Interviewer: The target is cold shock protein CspA from Alphaproteobacteria: MAAGTVKWFNAQKGFGFIQPEDGSADAFVHISAVEQAGQQTLSEGQAVTYDLERGRNGKSSAVNLKIG

The starting antibody Fv, numbered sequentially along each chain, is: VH: QVQLPESGPRLVKPSETLSLTCSVSGESITNEYNFWTWIRQHPGKGLEWIGNIFYYELTYYSPSLKTRLTISIDTSKNQFYLRLNSATAADTAVYYCARVRVIKLSGGSVTTVFDVWGQGTTVTVSS VL: DIVMTQSPLSLPVTPGEPASISCRSSQSLLDSNGNNYLDWYLQKPGQSPQLLIYLASKRASGVPDRFSGSGSGTYFTLKISRVEAEDVGVYYCMQSYDSLDTFGQGTKVEIK

Here is the predicted structure of the unmutated complex.
């Protein structure tokens, strides 16, 4: 479980990044995770909580988003 | 300085696969602000966007090419690739790779631009 | 698909005179934040394309101020206030509003 602030999100290209509050590396977020949280996009500055999930490519993505 | 040389066979026979490599130098292909793109230009014609890839392997393809098209990335080699199956004479073009840079705007919006281009490589599809 | 249509397709010019190129999109490129996702590129003879204008009106770094962009929604214009010989080439508008990036047909600017 991690917390952060949306750094930027581009709904047209379907991805963005979250800046973690602990100062670790930015967290990638795909639009599918945003849609699963009931949203169509994210806005810069939004507070979010999330889990990091490592994919088959060895890279981690933000999942299980909660806004607020 | 960032450079994007294209490489691959200059002559491809009809029905074969057109395969190109873009070698990224001067920065890592894993930059969060960059997409990697293929664009082509037919003889005497305008620019045609083919598709792009982000290093998380997120891709978008031109609908007209989608059924024959694969764009892939190898972050360990700092390269991305174009593969176009079942080539025809209509695929004869100059092929460019380009960097798409994400630009943050005031107010939290973003945009993207093609800010670095390769020199282009001519591929001819002919018997 | 968003269709981009440029006019004219060929533009002969005299150095020192103004030039204007228009670009129309089949749907609006304006988002809810007031941004128009329309860019302009120039391909000089024998060169790769280069960015001139993004977001309809913002000049890219190093682009002379004789180039200006305007327009909103579905109609956009690139103007060159005084054409110089180095401005010859093919000008492309491009939309990045959706996940596909589509170019106009190009406008060839050449000295008459």
């Amino acid at each position: 479980m991690a917390a952060g602030t949306v750094k930027w999100f581009n709904a047209q290209k379907g991805f963005g990044f979250i800046q973690p509050e602990d100062g670790s590396a930015d967290a990638f977020v795909h639009i599918s995770a945003v849609e699963q949280a009931g949203q169509q996009t994210l806005s810069e500055g939004q507070a979010v909580t999330y889990d990091l999930e490592r994919g088959r490519n060895g890279k981690s993505s933000a999942v299980n988003l909660k806004i607020g | 300085q960032v450079q994007l040389p294209e490489s691959g066979p200059r002559l491809v026979k009809p029905s074969e696969t057109l395969s190109l490599t873009c070698s990224v130098s001067g920065e890592s292909i894993t930059n969060e602000y960059n997409f990697w793109t293929w664009i082509r230009q037919h003889p005497g014609k305008g620019l045609e966007w083919i598709g792009n890839i982000f290093y998380y392997e997120l891709t978008y393809y031109s609908p007209s090419l989608k059924t024959r098209l694969t764009i892939s990335i190898d972050t360990s080699k700092n390269q991305f690739y174009l593969r176009l199956n079942s080539a025809t004479a209509a695929d004869t073009a100059v092929y460019y790779c380009a960097r798409v840079r994400v630009i943050k705007l005031s107010g939290g919006s973003v945009t993207t631009v093609f800010d670095v281009w390769g020199q282009g490589t001519t591929v001819t599809v002919s018997s | 698909d968003i269709v981009m249509t440029q006019s004219p397709l060929s533009l002969p010019v005299t150095p020192g005179e103004p030039a204007s190129i228009s670009c129309r999109s089949s749907q609006s490129l304006l988002d809810s934040n007031g941004n128009n996702y329309l860019d302009w590129y120039l391909q000089k003879p024998g060169q790769s394309p280069q960015l001139l204008i993004y977001l309809a009106s913002k000049r890219a770094s190093g682009v002379p101020d004789r180039f200006s962009g305007s327009g909103s929604g579905t109609y956009f214009t690139l103007k060159i206030s005084r054409v110089e010989a180095e401005d010859v080439g093919v000008y492309y508008c491009m939309q990045s509003y959706d996940s596909l990036d589509t170019f106009g047909q190009g406008t060839k600017v050449e000295i008459k």

Designer: All structures and binding changes here are computed predictions, not measurements.

Interviewer: What do heavy-chain Y33F, Y56N and K104W do?

Designer: Predicted binding is greatly reduced. The original side chains, one in each heavy-chain CDR, contact target W8, F28, K59 and E44. The mutant cannot be placed reliably, so its contacts are unknown.

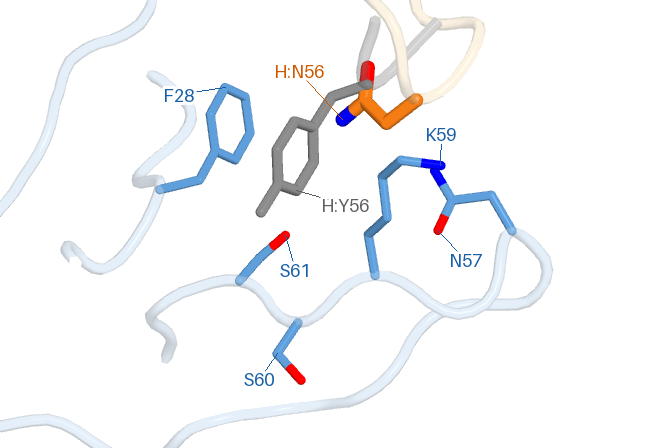
Heavy-chain Y56N overlaid on the earlier pose near target F28 and K59, with the old side chain gray, the new orange and target residues blue. In every panel, a dashed line is a polar contact in that particular model; the text goes by what most predictions agree on, which may be fewer bonds.

Interviewer: And heavy-chain E32W, Y56V and L58S?

Designer: This ranks far lower, again without a dependable pose. Removing E32's salt bridge to target K7 and shrinking two CDR-H2 residues that cover target F15, F28 and H30 may both contribute.

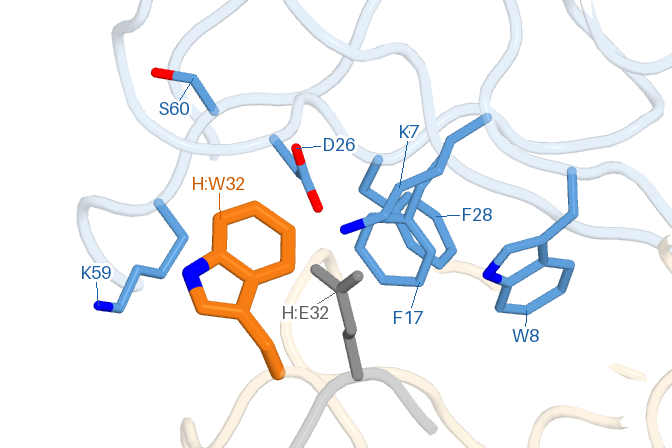
Heavy-chain E32W near target K7, F17 and D26.

Interviewer: What about heavy-chain Y55Q and G108Y with light-chain S99L?

Designer: Predicted affinity is lower. Y108 and L99 settle against target E44 and K13, but the binder shifts. Position 55 leaves target K59, and heavy-chain E32 switches its salt bridge from target K7 to K59.

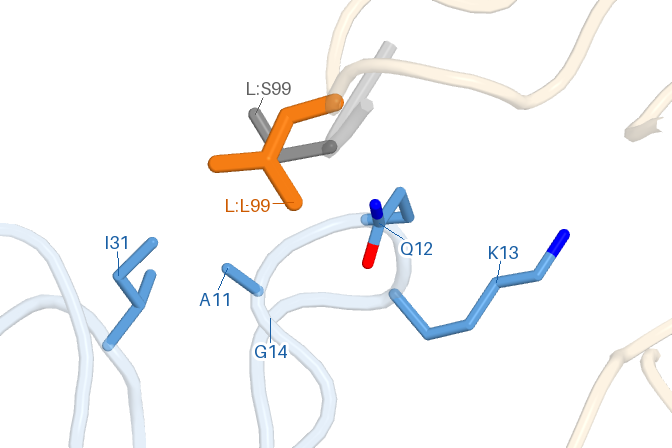
Light-chain S99L near target Q12 and K13, with the old binder overlaid on the new pose.

Interviewer: Heavy-chain W36Y alone?

Designer: It ranks higher and becomes the running best. Neither side chain at this CDR-H1 position steadily contacts the target, suggesting an indirect effect. Heavy-chain Y56 gains contact with target F17 and loses its hydrogen bond to the target's S60 backbone.

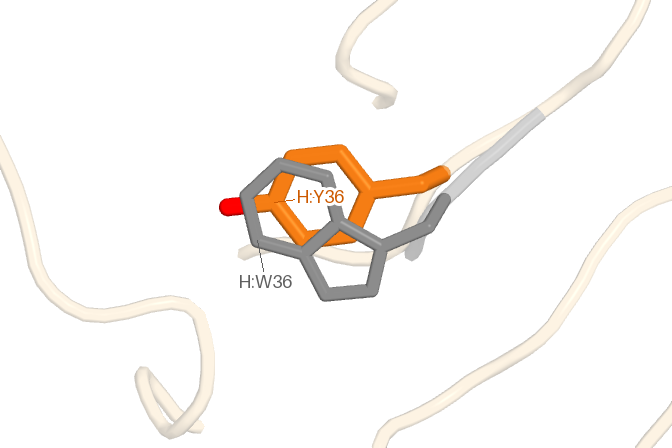
Heavy-chain W36Y, with no target residue close enough to show.

Interviewer: How do heavy-chain N52W, Y56M and K104Y fare?

Designer: They are predicted to impair binding severely. No trustworthy pose emerges, though tyrosine cannot reproduce K104's salt bridge to target E44, and the bulky W52 might disturb CDR-H2.

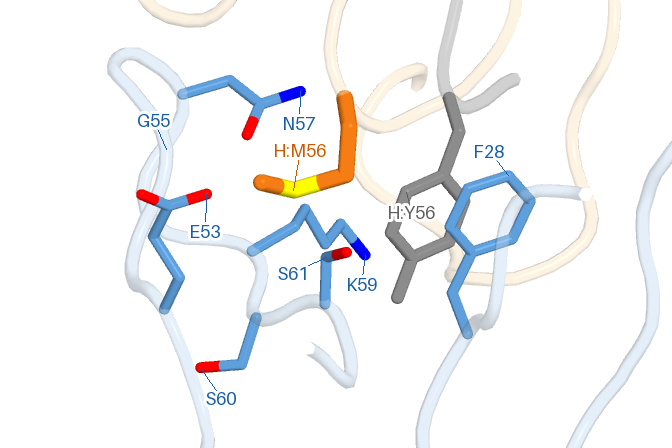
Heavy-chain Y56M near target F28 and K59.

Interviewer: And heavy-chain Y33L, Y56T and L58F?

Designer: The mutant ranks lower. L33 only grazes target W8, while T56 keeps target F28 but gives up F17 and K59. F58 trades target F15 for F28. Thinner coverage of this aromatic surface is a plausible cause.

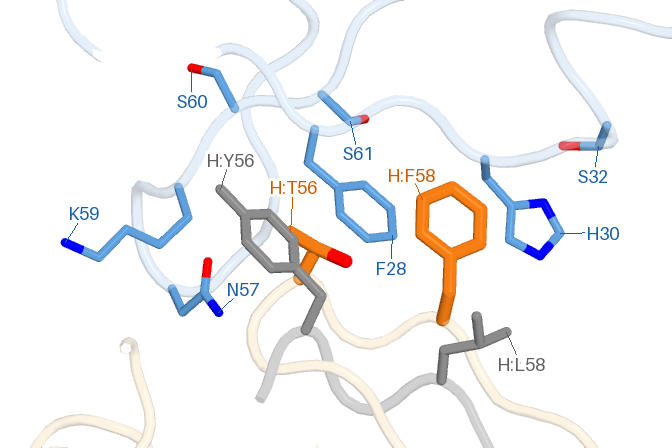
Heavy-chain Y56T and L58F near target F28, H30 and K59.

Interviewer: What about heavy-chain Y56F and V110T with light-chain S99A?

Designer: Predicted binding is greatly improved, and all three join the running best. F56 still lies against target F17, F28 and K59 without the hydroxyl. In CDR-H3, threonine adds polarity at roughly valine's size, hydrogen bonding to target N10 and the F9 backbone while contacting W8. A99 in CDR-L3 forms a backbone hydrogen bond with target Q12, as heavy-chain G108 does with target E44. These bonds probably help, but no single mutation can take the credit.

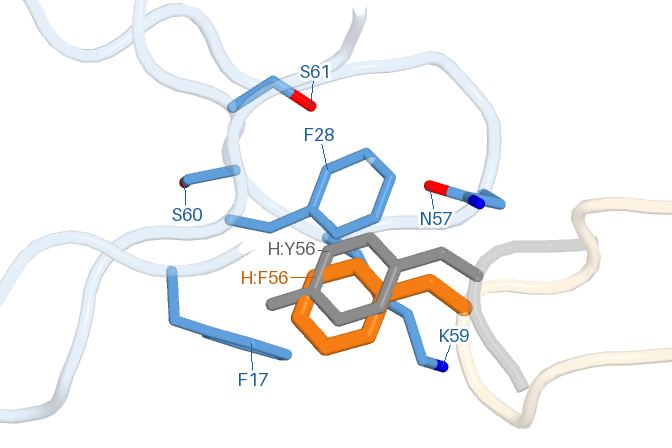
Heavy-chain Y56F near target F17, F28 and K59.

Interviewer: Light-chain S96N?

Designer: Predicted binding is essentially unchanged, so serine stays. This CDR-L3 position skims target Q12, and asparagine adds only a marginal contact with K13.

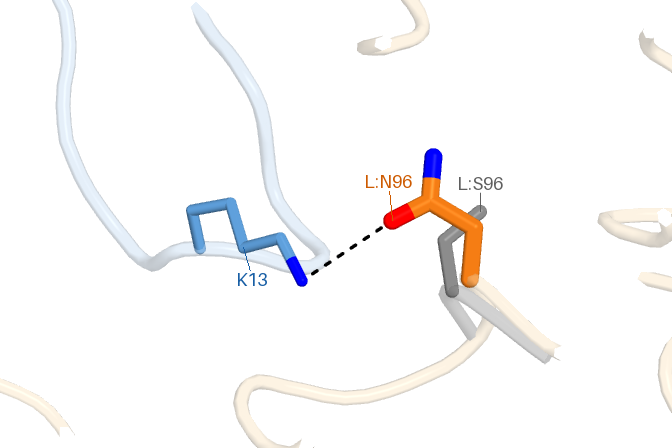
Light-chain S96N near target K13.

Interviewer: What happens with heavy-chain Y33D, Y55S and Y60F?

Designer: Predicted affinity is much lower. The short D33 hardly reaches target K7 and W8, where tyrosine rests, and S55 has no stable contact. Lacking a hydroxyl, F60 in CDR-H2 loses the hydrogen bond to the target's K13 backbone and meets F15 instead.

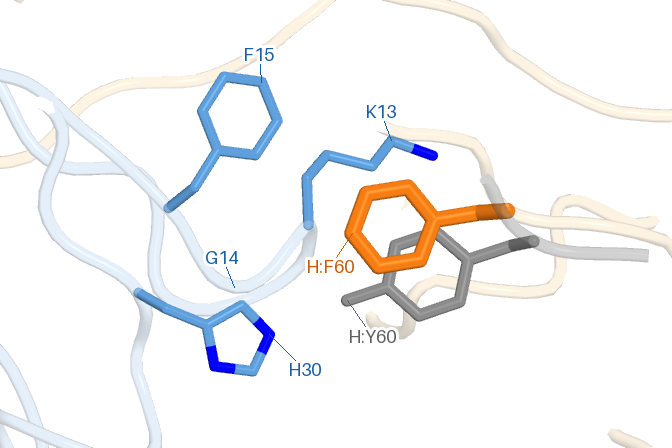
Heavy-chain Y60F near target K13 and F15.

Interviewer: And heavy-chain F35Y and F56W with light-chain D31N?

Designer: This is expected to be a weaker binder. Y35 in CDR-H1 keeps target F15 but loses K13. W56 retains its neighbours and adds a hydrogen bond to target S60, while N31 in CDR-L1 stays peripheral. These modest changes do not clearly explain the drop.

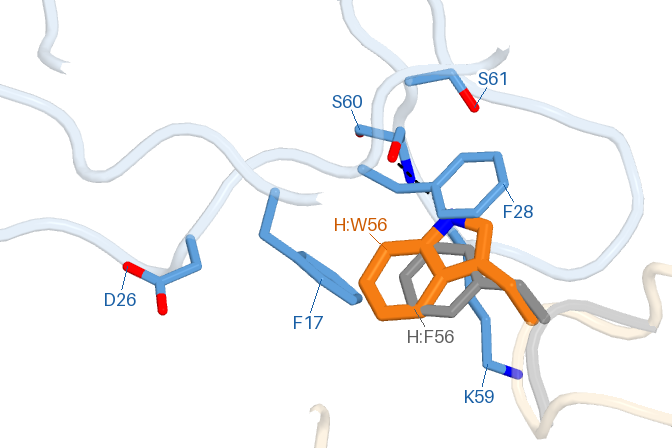
Heavy-chain F56W near target F17, F28 and S60.

Interviewer: How about heavy-chain T112E with light-chain S96G and Y97R?

Designer: It ranks far lower. E112 gains a salt bridge to target K13 and a hydrogen bond to N10, but its CDR-H3 neighbours G108 and T110 lose hydrogen bonds to target E44, F9 and N10. Both light-chain positions remain marginal. The new charge pair may come at the expense of the loop's fit.

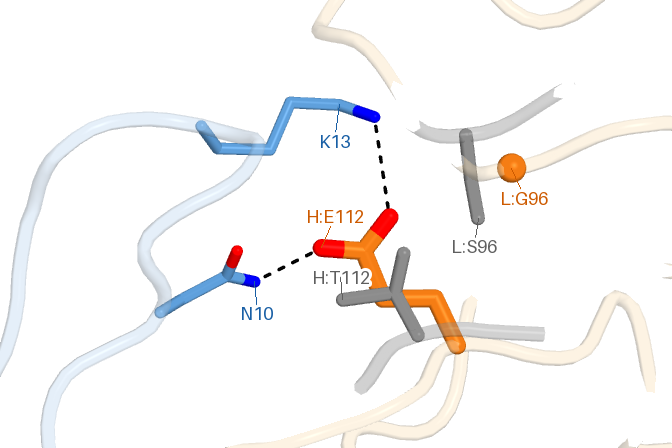
Heavy-chain T112E and light-chain S96G near target N10 and K13.

Interviewer: Heavy-chain F54Y, F56R and R101H?

Designer: Predicted affinity is about the same, and the running best stands. Y54 keeps target F15 but exchanges F17 and F28 for K13. R56 loses target F17, holds F28 and K59, and hydrogen bonds to S60, so its long side chain may partly substitute for a ring. Position 101 in CDR-H3 makes no consistent contact either way.

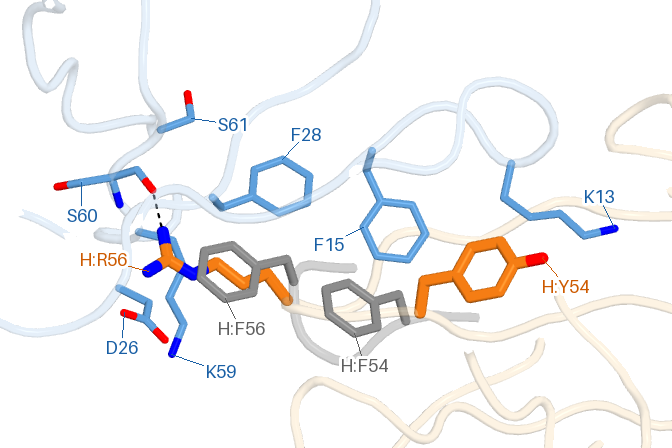
Heavy-chain F56R and F54Y near target F15, F28 and K59.

Interviewer: What do heavy-chain F35E and F56Y with light-chain Y97I do?

Designer: They sharply reduce predicted binding. E35 forms a salt bridge to target K13 but abandons F15, and heavy-chain G108 loses its bond to target E44. Y56 adds a hydrogen bond to target S60, and I97 stays peripheral. The new polar contacts apparently cannot offset the losses.

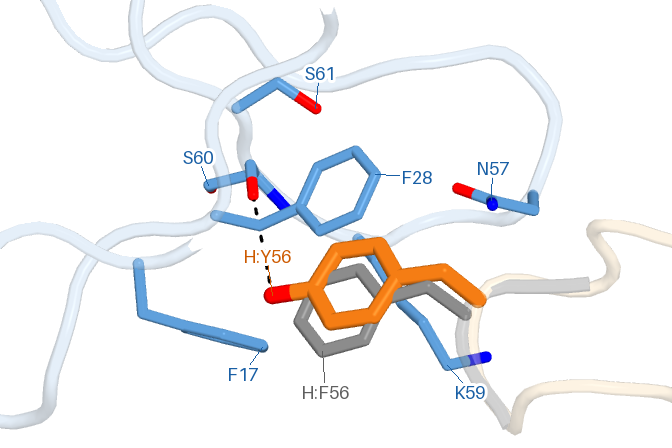
Heavy-chain F56Y near target F17, F28 and S60.

Interviewer: And heavy-chain L58V and R101H with light-chain Y97H?

Designer: This is expected to be a stronger binder and becomes the running best. The smaller V58 meets target F28 in place of F15 and H30. H101 has no steady partner, H97 only brushes target Q12, and heavy-chain T110 loses its backbone bond to target N10. The contacts leave the gain largely unexplained.

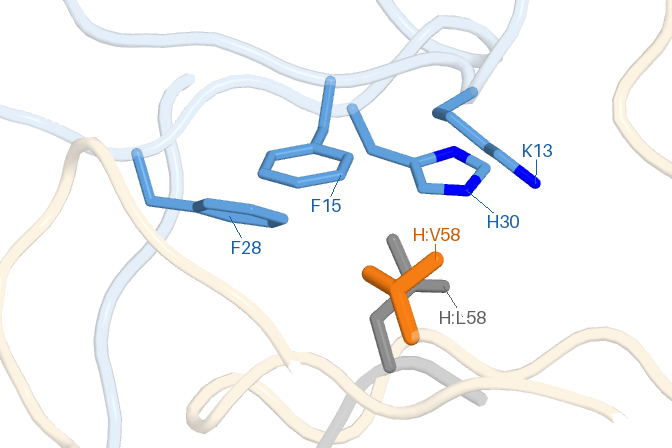
Heavy-chain L58V near target F15, F28 and H30.

Interviewer: What about heavy-chain Y55Q, K104Q and T110F?

Designer: The mutant ranks far lower. F110 spreads across target W8, F9, N10, K13 and F15 but lacks threonine's hydrogen-bonding hydroxyl, and neutral Q104 forfeits the salt bridge to target E44. Although Q55 reaches target F28 and K59, the binder moves and heavy-chain E32 loses its salt bridge to target K7.

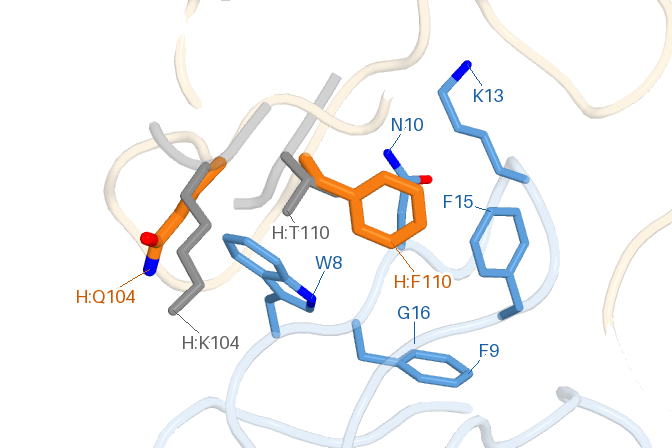
Heavy-chain T110F and K104Q near target W8 and N10, with the old binder overlaid on the new pose.

Interviewer: Heavy-chain F56D alone?

Designer: It is predicted to impair binding greatly. Aspartate keeps target F28 and gains a backbone bond to N57, but loses F17 and K59. Heavy-chain F54 and V58 also lose aromatic partners. A short, charged group seems poorly suited to this hydrophobic patch, even with a lysine nearby.

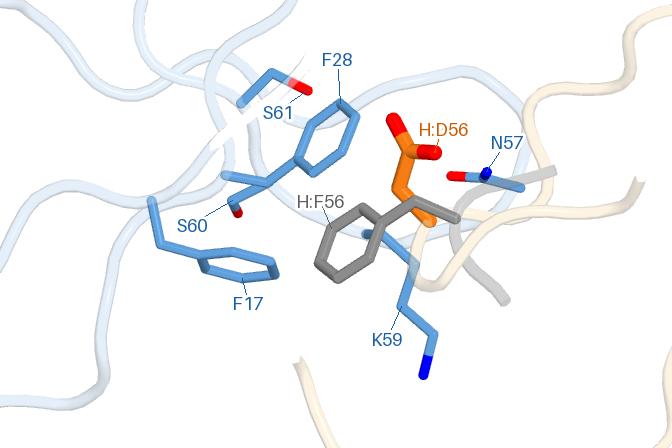
Heavy-chain F56D near target F17, F28 and K59.

Interviewer: And heavy-chain Y33P?

Designer: Predicted affinity is far lower. Proline retains target W8 but loses K7. Heavy-chain F54 also parts from target F17 and F28, and heavy-chain T110 from target W8. Proline's constrained backbone may reshape CDR-H1 and unsettle the neighbouring loops.

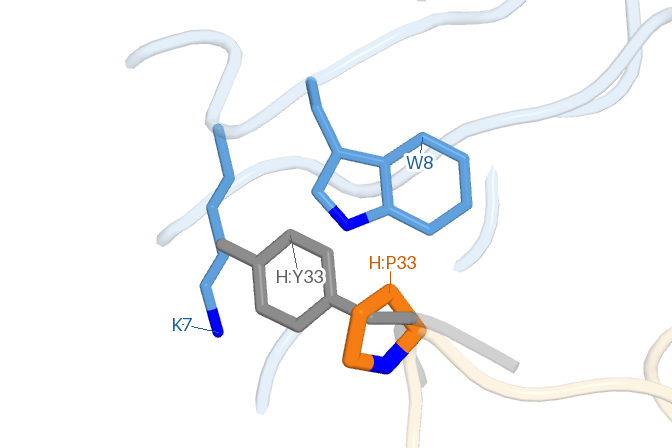
Heavy-chain Y33P near target K7 and W8.

Interviewer: Which design is best overall?

Designer: The one carrying heavy-chain W36Y, Y56F, L58V, R101H and V110T with light-chain Y97H and S99A. It ranks far higher than the start: VH: QVQLPESGPRLVKPSETLSLTCSVSGESITNEYNFYTWIRQHPGKGLEWIGNIFYFEVTYYSPSLKTRLTISIDTSKNQFYLRLNSATAADTAVYYCARVHVIKLSGGSTTTVFDVWGQGTTVTVSS VL: DIVMTQSPLSLPVTPGEPASISCRSSQSLLDSNGNNYLDWYLQKPGQSPQLLIYLASKRASGVPDRFSGSGSGTYFTLKISRVEAEDVGVYYCMQSHDALDTFGQGTKVEIK

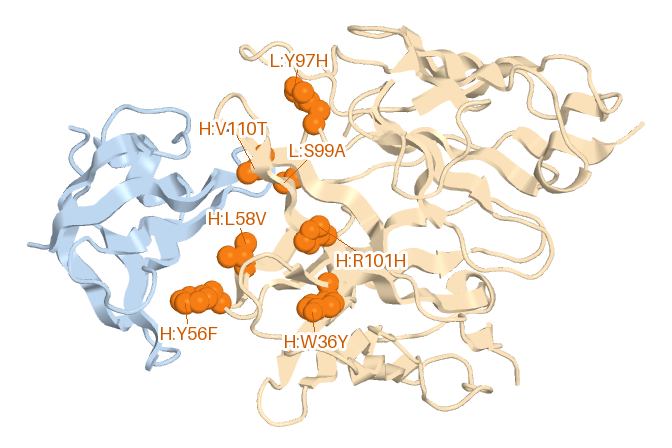
The final complex, with the target pale blue, the binder pale orange and mutated side chains as orange spheres.

Interviewer: What does this target want from a binder?

Designer: The predictions favor hydrophobic cover for the target's exposed strand residues W8, F15, F17 and F28. Heavy-chain rings at 33, 35, 54 and 56 supply it, along with valines at 58 and 102.

Around that patch they favor well-placed polar groups. Heavy-chain E32 and K104 and light-chain D101 pair with target K7, E44 and K13, respectively. The hydroxyl of heavy-chain Y60 bonds to the target's K13 backbone, and that of T110 to target F9 and N10. Two small residues, heavy-chain G108 and light-chain A99, make backbone bonds to target loops.

The clearest things to avoid are aspartate at heavy-chain 56 and proline at 33. The combined mutants also suggest that an extra salt bridge or a bulkier side chain is a poor trade when existing packing and hydrogen bonds are lost.